Interviewer: What is the target?

Designer: ZapA, a cell division protein from Eikenella. Every binding effect here is a prediction from modeled structures, not a measurement.

Interviewer: Its sequence is: MDSIDIFIDSYLDISFRAMTREGITDDDCDNLINSLSVVKGEYQDKDCIPKKLVNVFIDMLLYLWHCLEQQENIYNNIEQANKLKYLVNQLQYIASSMTAS

The starting nanobody, numbered sequentially, is: EVQLVESGGGLVQPGGSLRLSCTASGMTSDFYLMGWYRQAPGNQRELAATIFSGGHTNYADSVKGRFTISRDKNTVYLQMNSLKPEDTAVYYCHLLALTSSGRLEDYWGQGTQVTVSS

Predicted structure:
Amino acid sequence: MDSIDIFIDSYLDISFRAMTREGITDDDCDNLINSLSVVKGEYQDKDCIPKKLVNVFIDMLLYLWHCLEQQENIYNNIEQANKLKYLVNQLQYIASSMTAS
Amino acid sequence: EVQLVESGGGLVQPGGSLRLSCTASGMTSDFYLMGWYRQAPGNQRELAATIFSGGHTNYADSVKGRFTISRDKNTVYLQMNSLKPEDTAVYYCHLLALTSSGRLEDYWGQGTQVTVSS
């Protein structure tokens, strides 16, 4: 199982919990962030990004921001909203640094 | 406009099975995910199962191993096996899709009653 598949599996798993009232944990955030950091390390010297990763990047931040708004505005869980904000910021930073020339 | 039509609910004895279906229409693009929520009397609506447009599925712990979500085009199914009285609820189809507003929007069916009782 390559690093991109590990990242995608982690993202899809956490994305389910992000929609629940229970939300995500700090370990969920750390695991997802670390898995993308591994992908970045493998691709930082390459001039290409596989389509399956690009497909996730297209909607990932939009989806997680939707979950953030749900936690804040529907579930009234500011702690979860802040955790999702942290996650979004970290993923955006890694993805942006990974795709910069 | 986006519409969700559910069917398949009913009355069943404990240990029985039911299959719910939900067909989405009126979308301008493929859905991001579809799923099923359920709401028992006196409880909050809870997420039971999801399927992403790419086929990945997730389940709440309370239904894992007993329920299976699947997709055929714009129709999703929830196969519910080994039903328990605790599964008695109104089941709502849920759709998350990108709309003309440029945002992901939630859409809900009207609900279908599932009753598990002897």

Where does it sit?

Designer: On a mostly helical surface, with hydrophobic and aromatic target residues L12, F16, M19, L62 and Y63 alongside polar R21, D59 and H66.

Interviewer: Step one mutates the nanobody with T50I in CDR2 and D106T in CDR3. What happens?

Designer: Computed binding drops sharply, with no reliable pose. T50 rested on target F16, and D106 hydrogen-bonded to target H66. Either loss could matter.

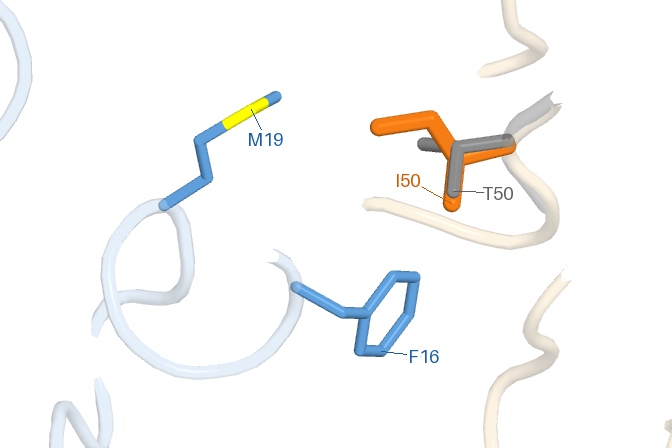
T50I overlaid on the earlier pose near F16 and M19, with the old side chain gray, the new orange and target residues blue. Dashes in these pictures mark polar contacts in a single prediction; the text counts only contacts that most of the models share.

Interviewer: What about Y59G in CDR2 with G102Y in CDR3?

Designer: The pair scores above the start, becoming the best design so far. Position 59 still only grazes target F16, and Y102 brushes target L62. Binder R45 and L104 gain backbone hydrogen bonds to target R21 and H66, so the benefit may be indirect.

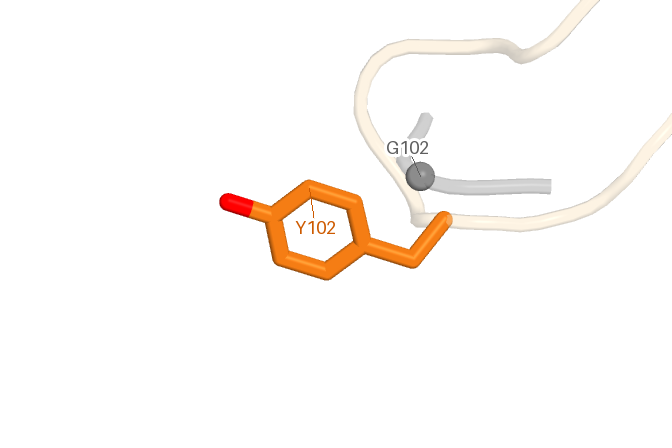
G102Y, with no target residue close enough to draw.

Interviewer: From there, G59T and Y102F?

Designer: Computed binding goes down. Both positions keep their faint contacts, which leaves the drop unexplained.

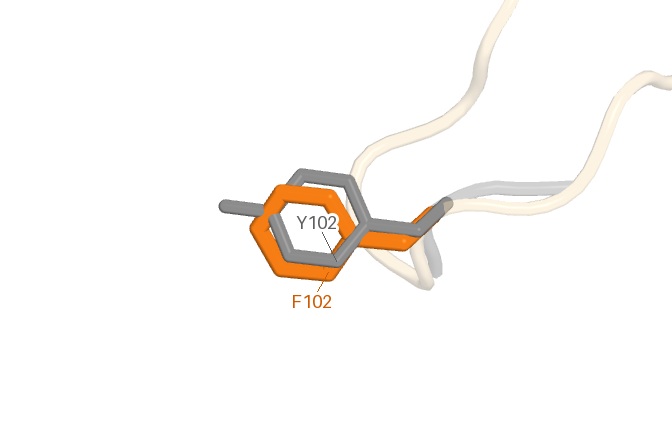
Y102F, with no target residue within drawing range.

Interviewer: And L33M in CDR1 with F52S in CDR2?

Designer: They come out far behind in the prediction, without a dependable pose. L33 lay against target M19, and F52 against target L12. Small, polar serine may leave that leucine uncovered.

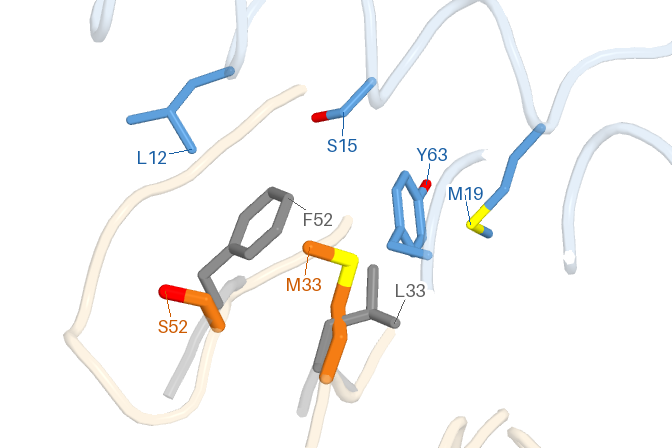
L33M and F52S overlaid on the earlier pose near L12, S15, M19 and Y63.

Interviewer: How do Y32S in CDR1 and L104M in CDR3 fare?

Designer: They score below the best design so far. Y32 hydrogen-bonded to target Y11 and leaned on D59 and Y63; serine only hydrogen-bonds to D59. Methionine keeps target L62 and H66 but loses Y63 and the backbone bond. Reduced coverage of Y63 may contribute.

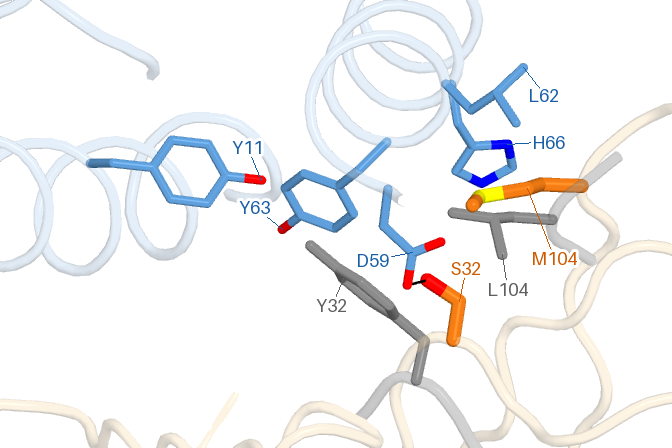
L104M and Y32S beside Y11, D59, L62, Y63 and H66.

Interviewer: Next, H56Q in CDR2 with L104V?

Designer: Computed binding falls steeply, and the placement is uncertain. H56 covered target L12, while L104 spanned target L62, Y63 and H66. Valine may be too short for that.

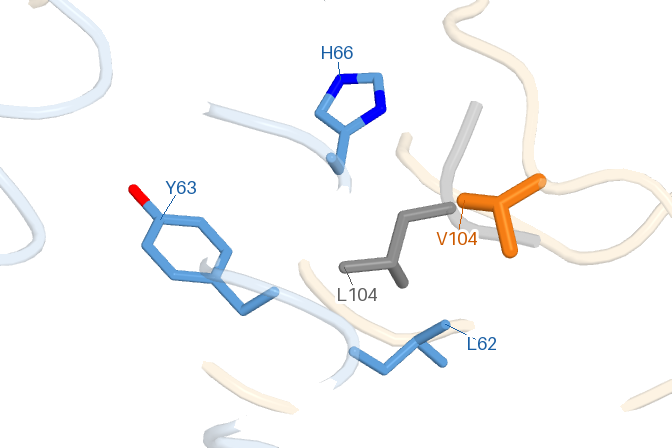
L104V near L62, Y63 and H66.

Interviewer: What do Y32V and T50L do?

Designer: They are computed to be unfavorable. Valine retains only target D59, while L50 still meets target F16. Despite new contacts elsewhere, binder L33 leaves target M19 and binder R103 loses its salt bridge to target E69, suggesting a shifted fit.

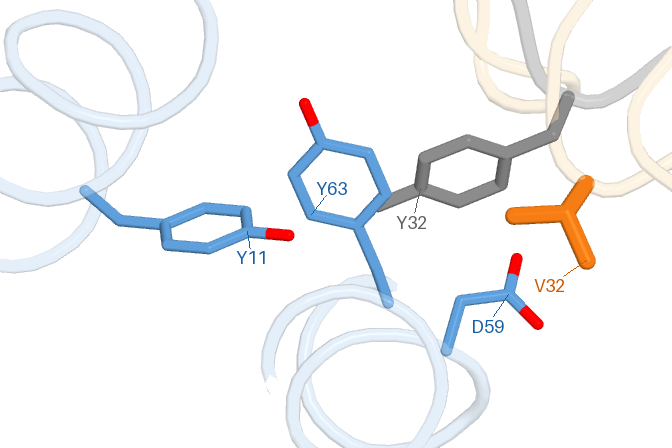
Y32V beside Y11, D59 and Y63.

Interviewer: Y32M with L96D, in CDR3?

Designer: That scores far below, with no trustworthy pose. Besides replacing tyrosine's contacts, it puts a charge where L96 nestled against target Y63 and H66, and burying charge is usually costly.

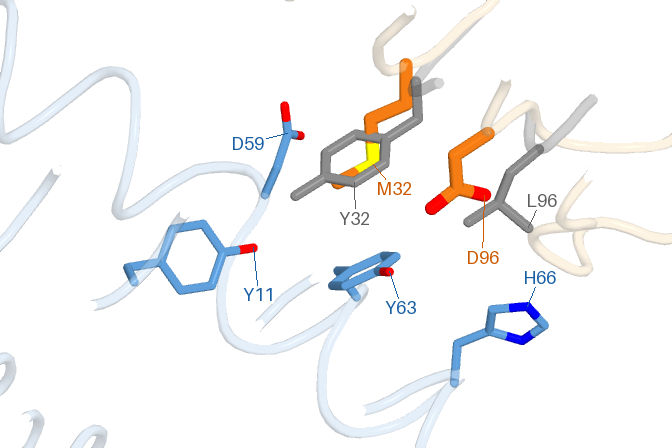
Y32M and L96D near Y11, D59, Y63 and H66.

Interviewer: And Y32W with L104F?

Designer: Computed binding goes down heavily, and no clear pose emerges. Both original residues touched target Y63, so two larger side chains might crowd it.

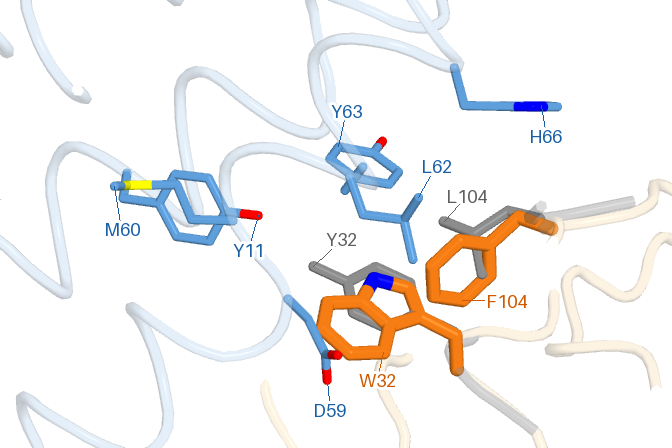
Y32W and L104F overlaid on the earlier pose near Y11, D59, M60, L62, Y63 and H66.

Interviewer: How about Y32H and F52D?

Designer: The prediction puts them far behind, without a settled placement. Histidine may not reproduce tyrosine's reach to target Y11, and aspartate is a poor partner for hydrophobic target L12.

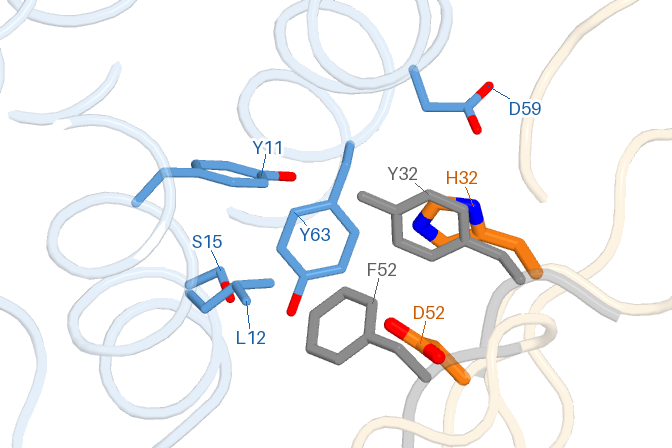
Y32H and F52D near Y11, L12, S15, D59 and Y63.

Interviewer: Then Y32K with L96G?

Designer: Computed binding is about level, so neither is kept. Lysine gives up target Y11 but forms a salt bridge with D59, lies along L62 and Y63, and bonds to Y63 through its backbone. Glycine loses target Y63 and H66. Gains and losses may cancel.

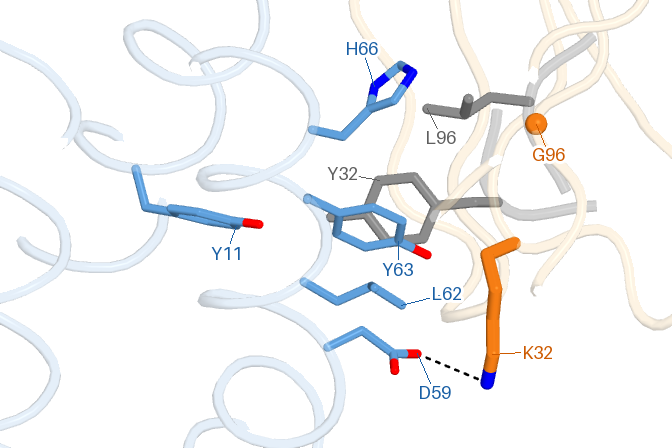
Y32K and L96G beside Y11, D59, L62, Y63 and H66.

Interviewer: What about Y32L with the reversal Y102G?

Designer: Computed binding goes up, and both carry forward. Leucine keeps target D59 and Y63 without the Y11 hydrogen bond, so that bond looks dispensable. Glycine gives up only a glancing contact. Binder F52 gains target Y63 as L104 loses it.

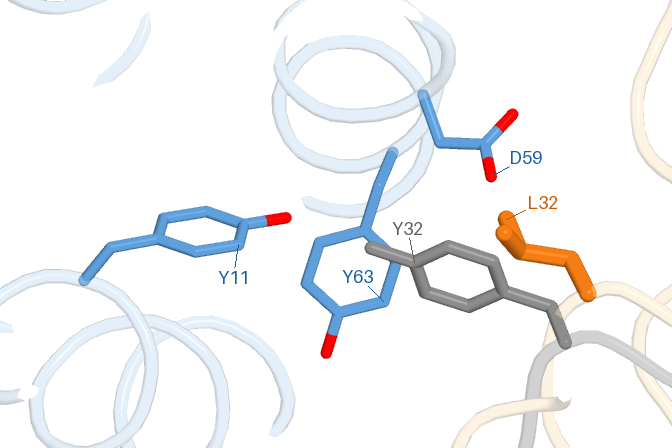
Y32L beside Y11, D59 and Y63.

Interviewer: Now F52R, with G102Y again?

Designer: They come out ahead in the prediction, giving a new best design so far. Arginine loses target Y63 but holds L12 and adds a hydrogen bond to S15, plausibly suiting its long stem and polar tip. Y102 again just skims target L62. Neither mutation's effect is isolated.

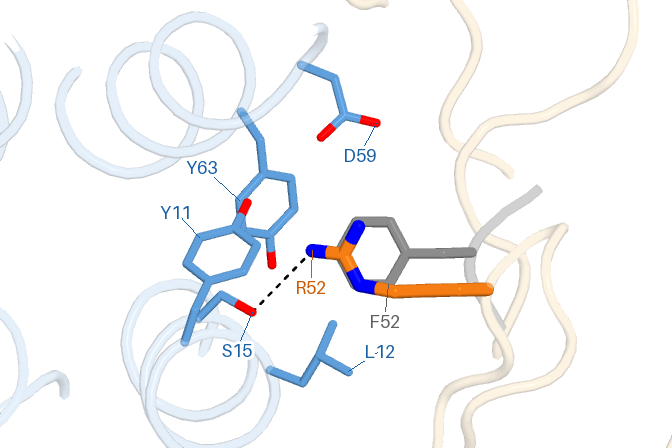
F52R near Y11, L12, S15, D59 and Y63.

Interviewer: L33P and L104I?

Designer: They are computed to be strongly unfavorable, with no reliable pose. Proline could distort CDR1 where L33 met target M19. Isoleucine branches earlier than leucine and may fit target L62, Y63 and H66 poorly.

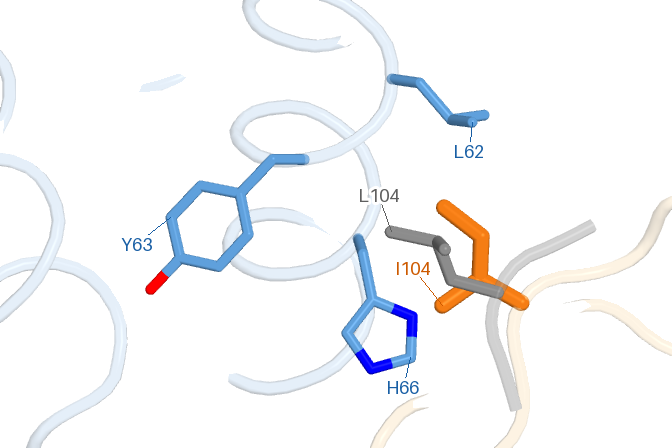
L104I overlaid on the earlier pose near L62, Y63 and H66.

Interviewer: And R52Y with N58W, both in CDR2?

Designer: These score far below the best design so far. Tyrosine keeps target L12 and S15 and adds F16. Tryptophan stays on F16 but lacks asparagine's hydrogen bond to the L12 backbone, and binder L47 loses target T20. The added bulk may disturb the fit.

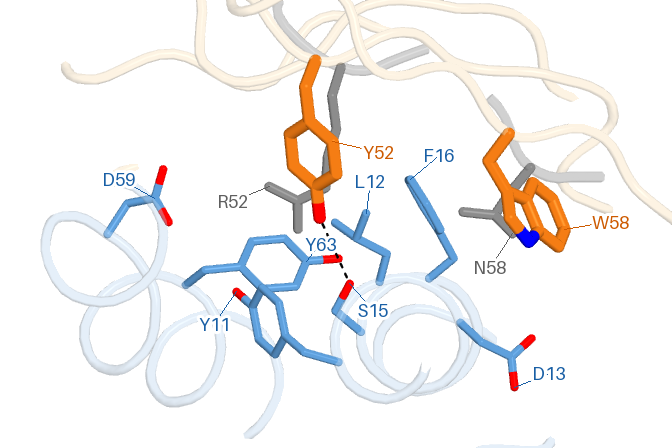
R52Y and N58W near Y11, L12, D13, S15, F16, D59 and Y63.

Interviewer: What comes of Y102D and D106Y?

Designer: A large fall in computed binding, and an unresolved pose. Y102 had little contact to lose, whereas D106 hydrogen-bonded to target H66, making it the likelier, though unproven, cause.

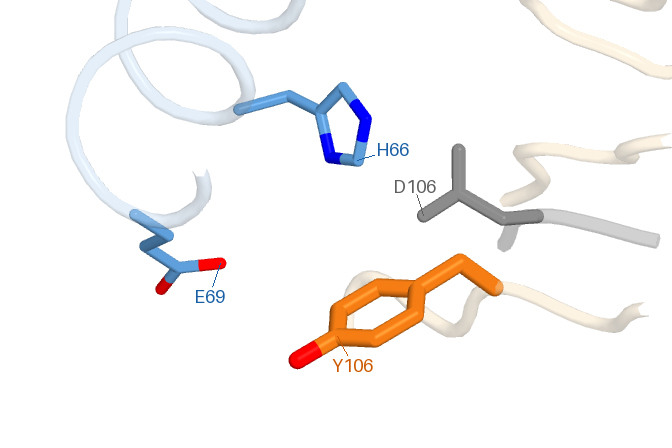
D106Y near H66 and E69.

Interviewer: L32E together with N58L?

Designer: They land far behind in the prediction, with no credible pose. Glutamate could repel target D59, which L32 touched, and leucine's side chain cannot hydrogen-bond to the target's L12 backbone.

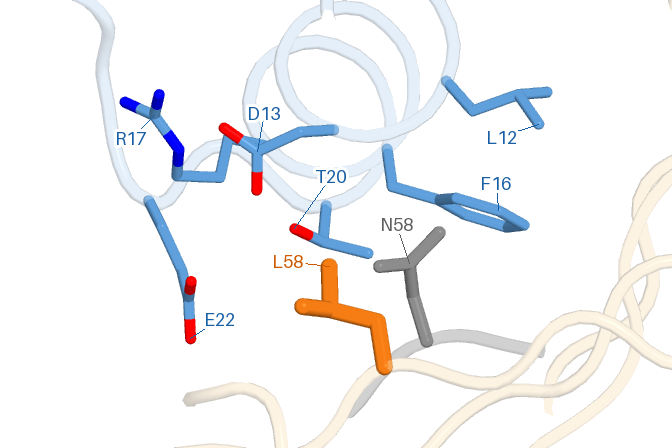
N58L near L12, D13, F16, R17, T20 and E22.

Interviewer: And L32I with L96Y?

Designer: Computed binding goes down markedly. Isoleucine trades target D59 and Y63 for L62, and tyrosine keeps H66 but loses Y63. Binder L104 also leaves H66. New contacts from binder L33 and R52 apparently cannot compensate.

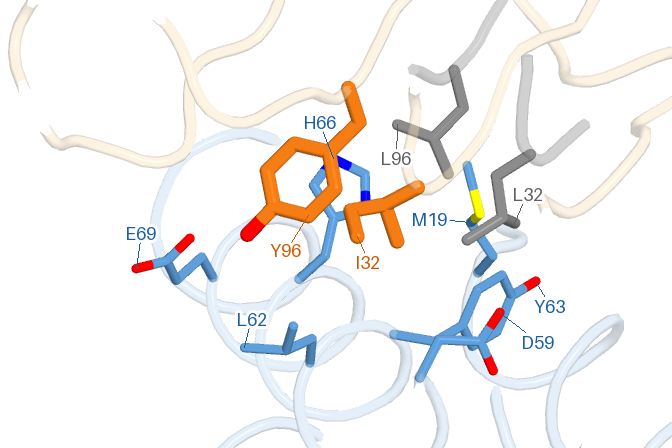
L96Y and L32I near M19, D59, L62, Y63, H66 and E69.

Interviewer: Which design is best overall?

Designer: The one carrying Y32L, F52R, Y59G and G102Y. It scores far above the start, with a confidently predicted interface: EVQLVESGGGLVQPGGSLRLSCTASGMTSDFLLMGWYRQAPGNQRELAATIRSGGHTNGADSVKGRFTISRDKNTVYLQMNSLKPEDTAVYYCHLLALTSSYRLEDYWGQGTQVTVSS

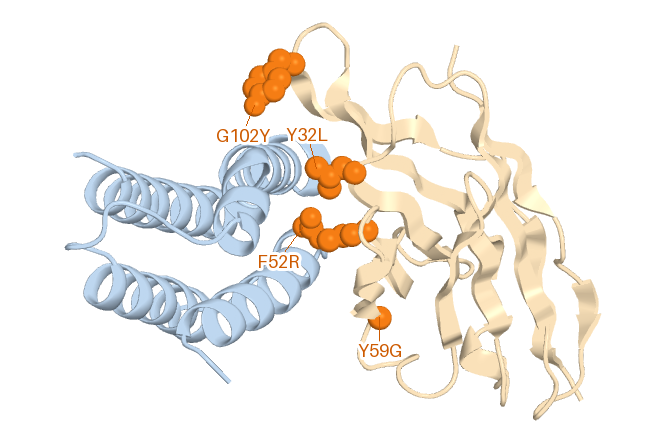
The final complex, with the target pale blue, the binder pale orange and changed side chains as orange spheres.

Interviewer: So what does this target want?

Designer: The predictions favor leucines at binder positions 32, 96 and 104 around target Y63, with L33 and L47 covering target M19. In CDR2, they favor R52 and H56 on target L12, and compact T50 and N58 on target F16. Hydrogen bonds complete the fit: binder R52 to target S15, N58 to the L12 backbone, D106 to H66, and framework Q44 and R45 to R21.

They disfavor designs with acids at 32, 52 or 96, large aromatics at 58 or 96, or replacements for L104 or D106. Because mutations came in pairs, these individual preferences remain inferences.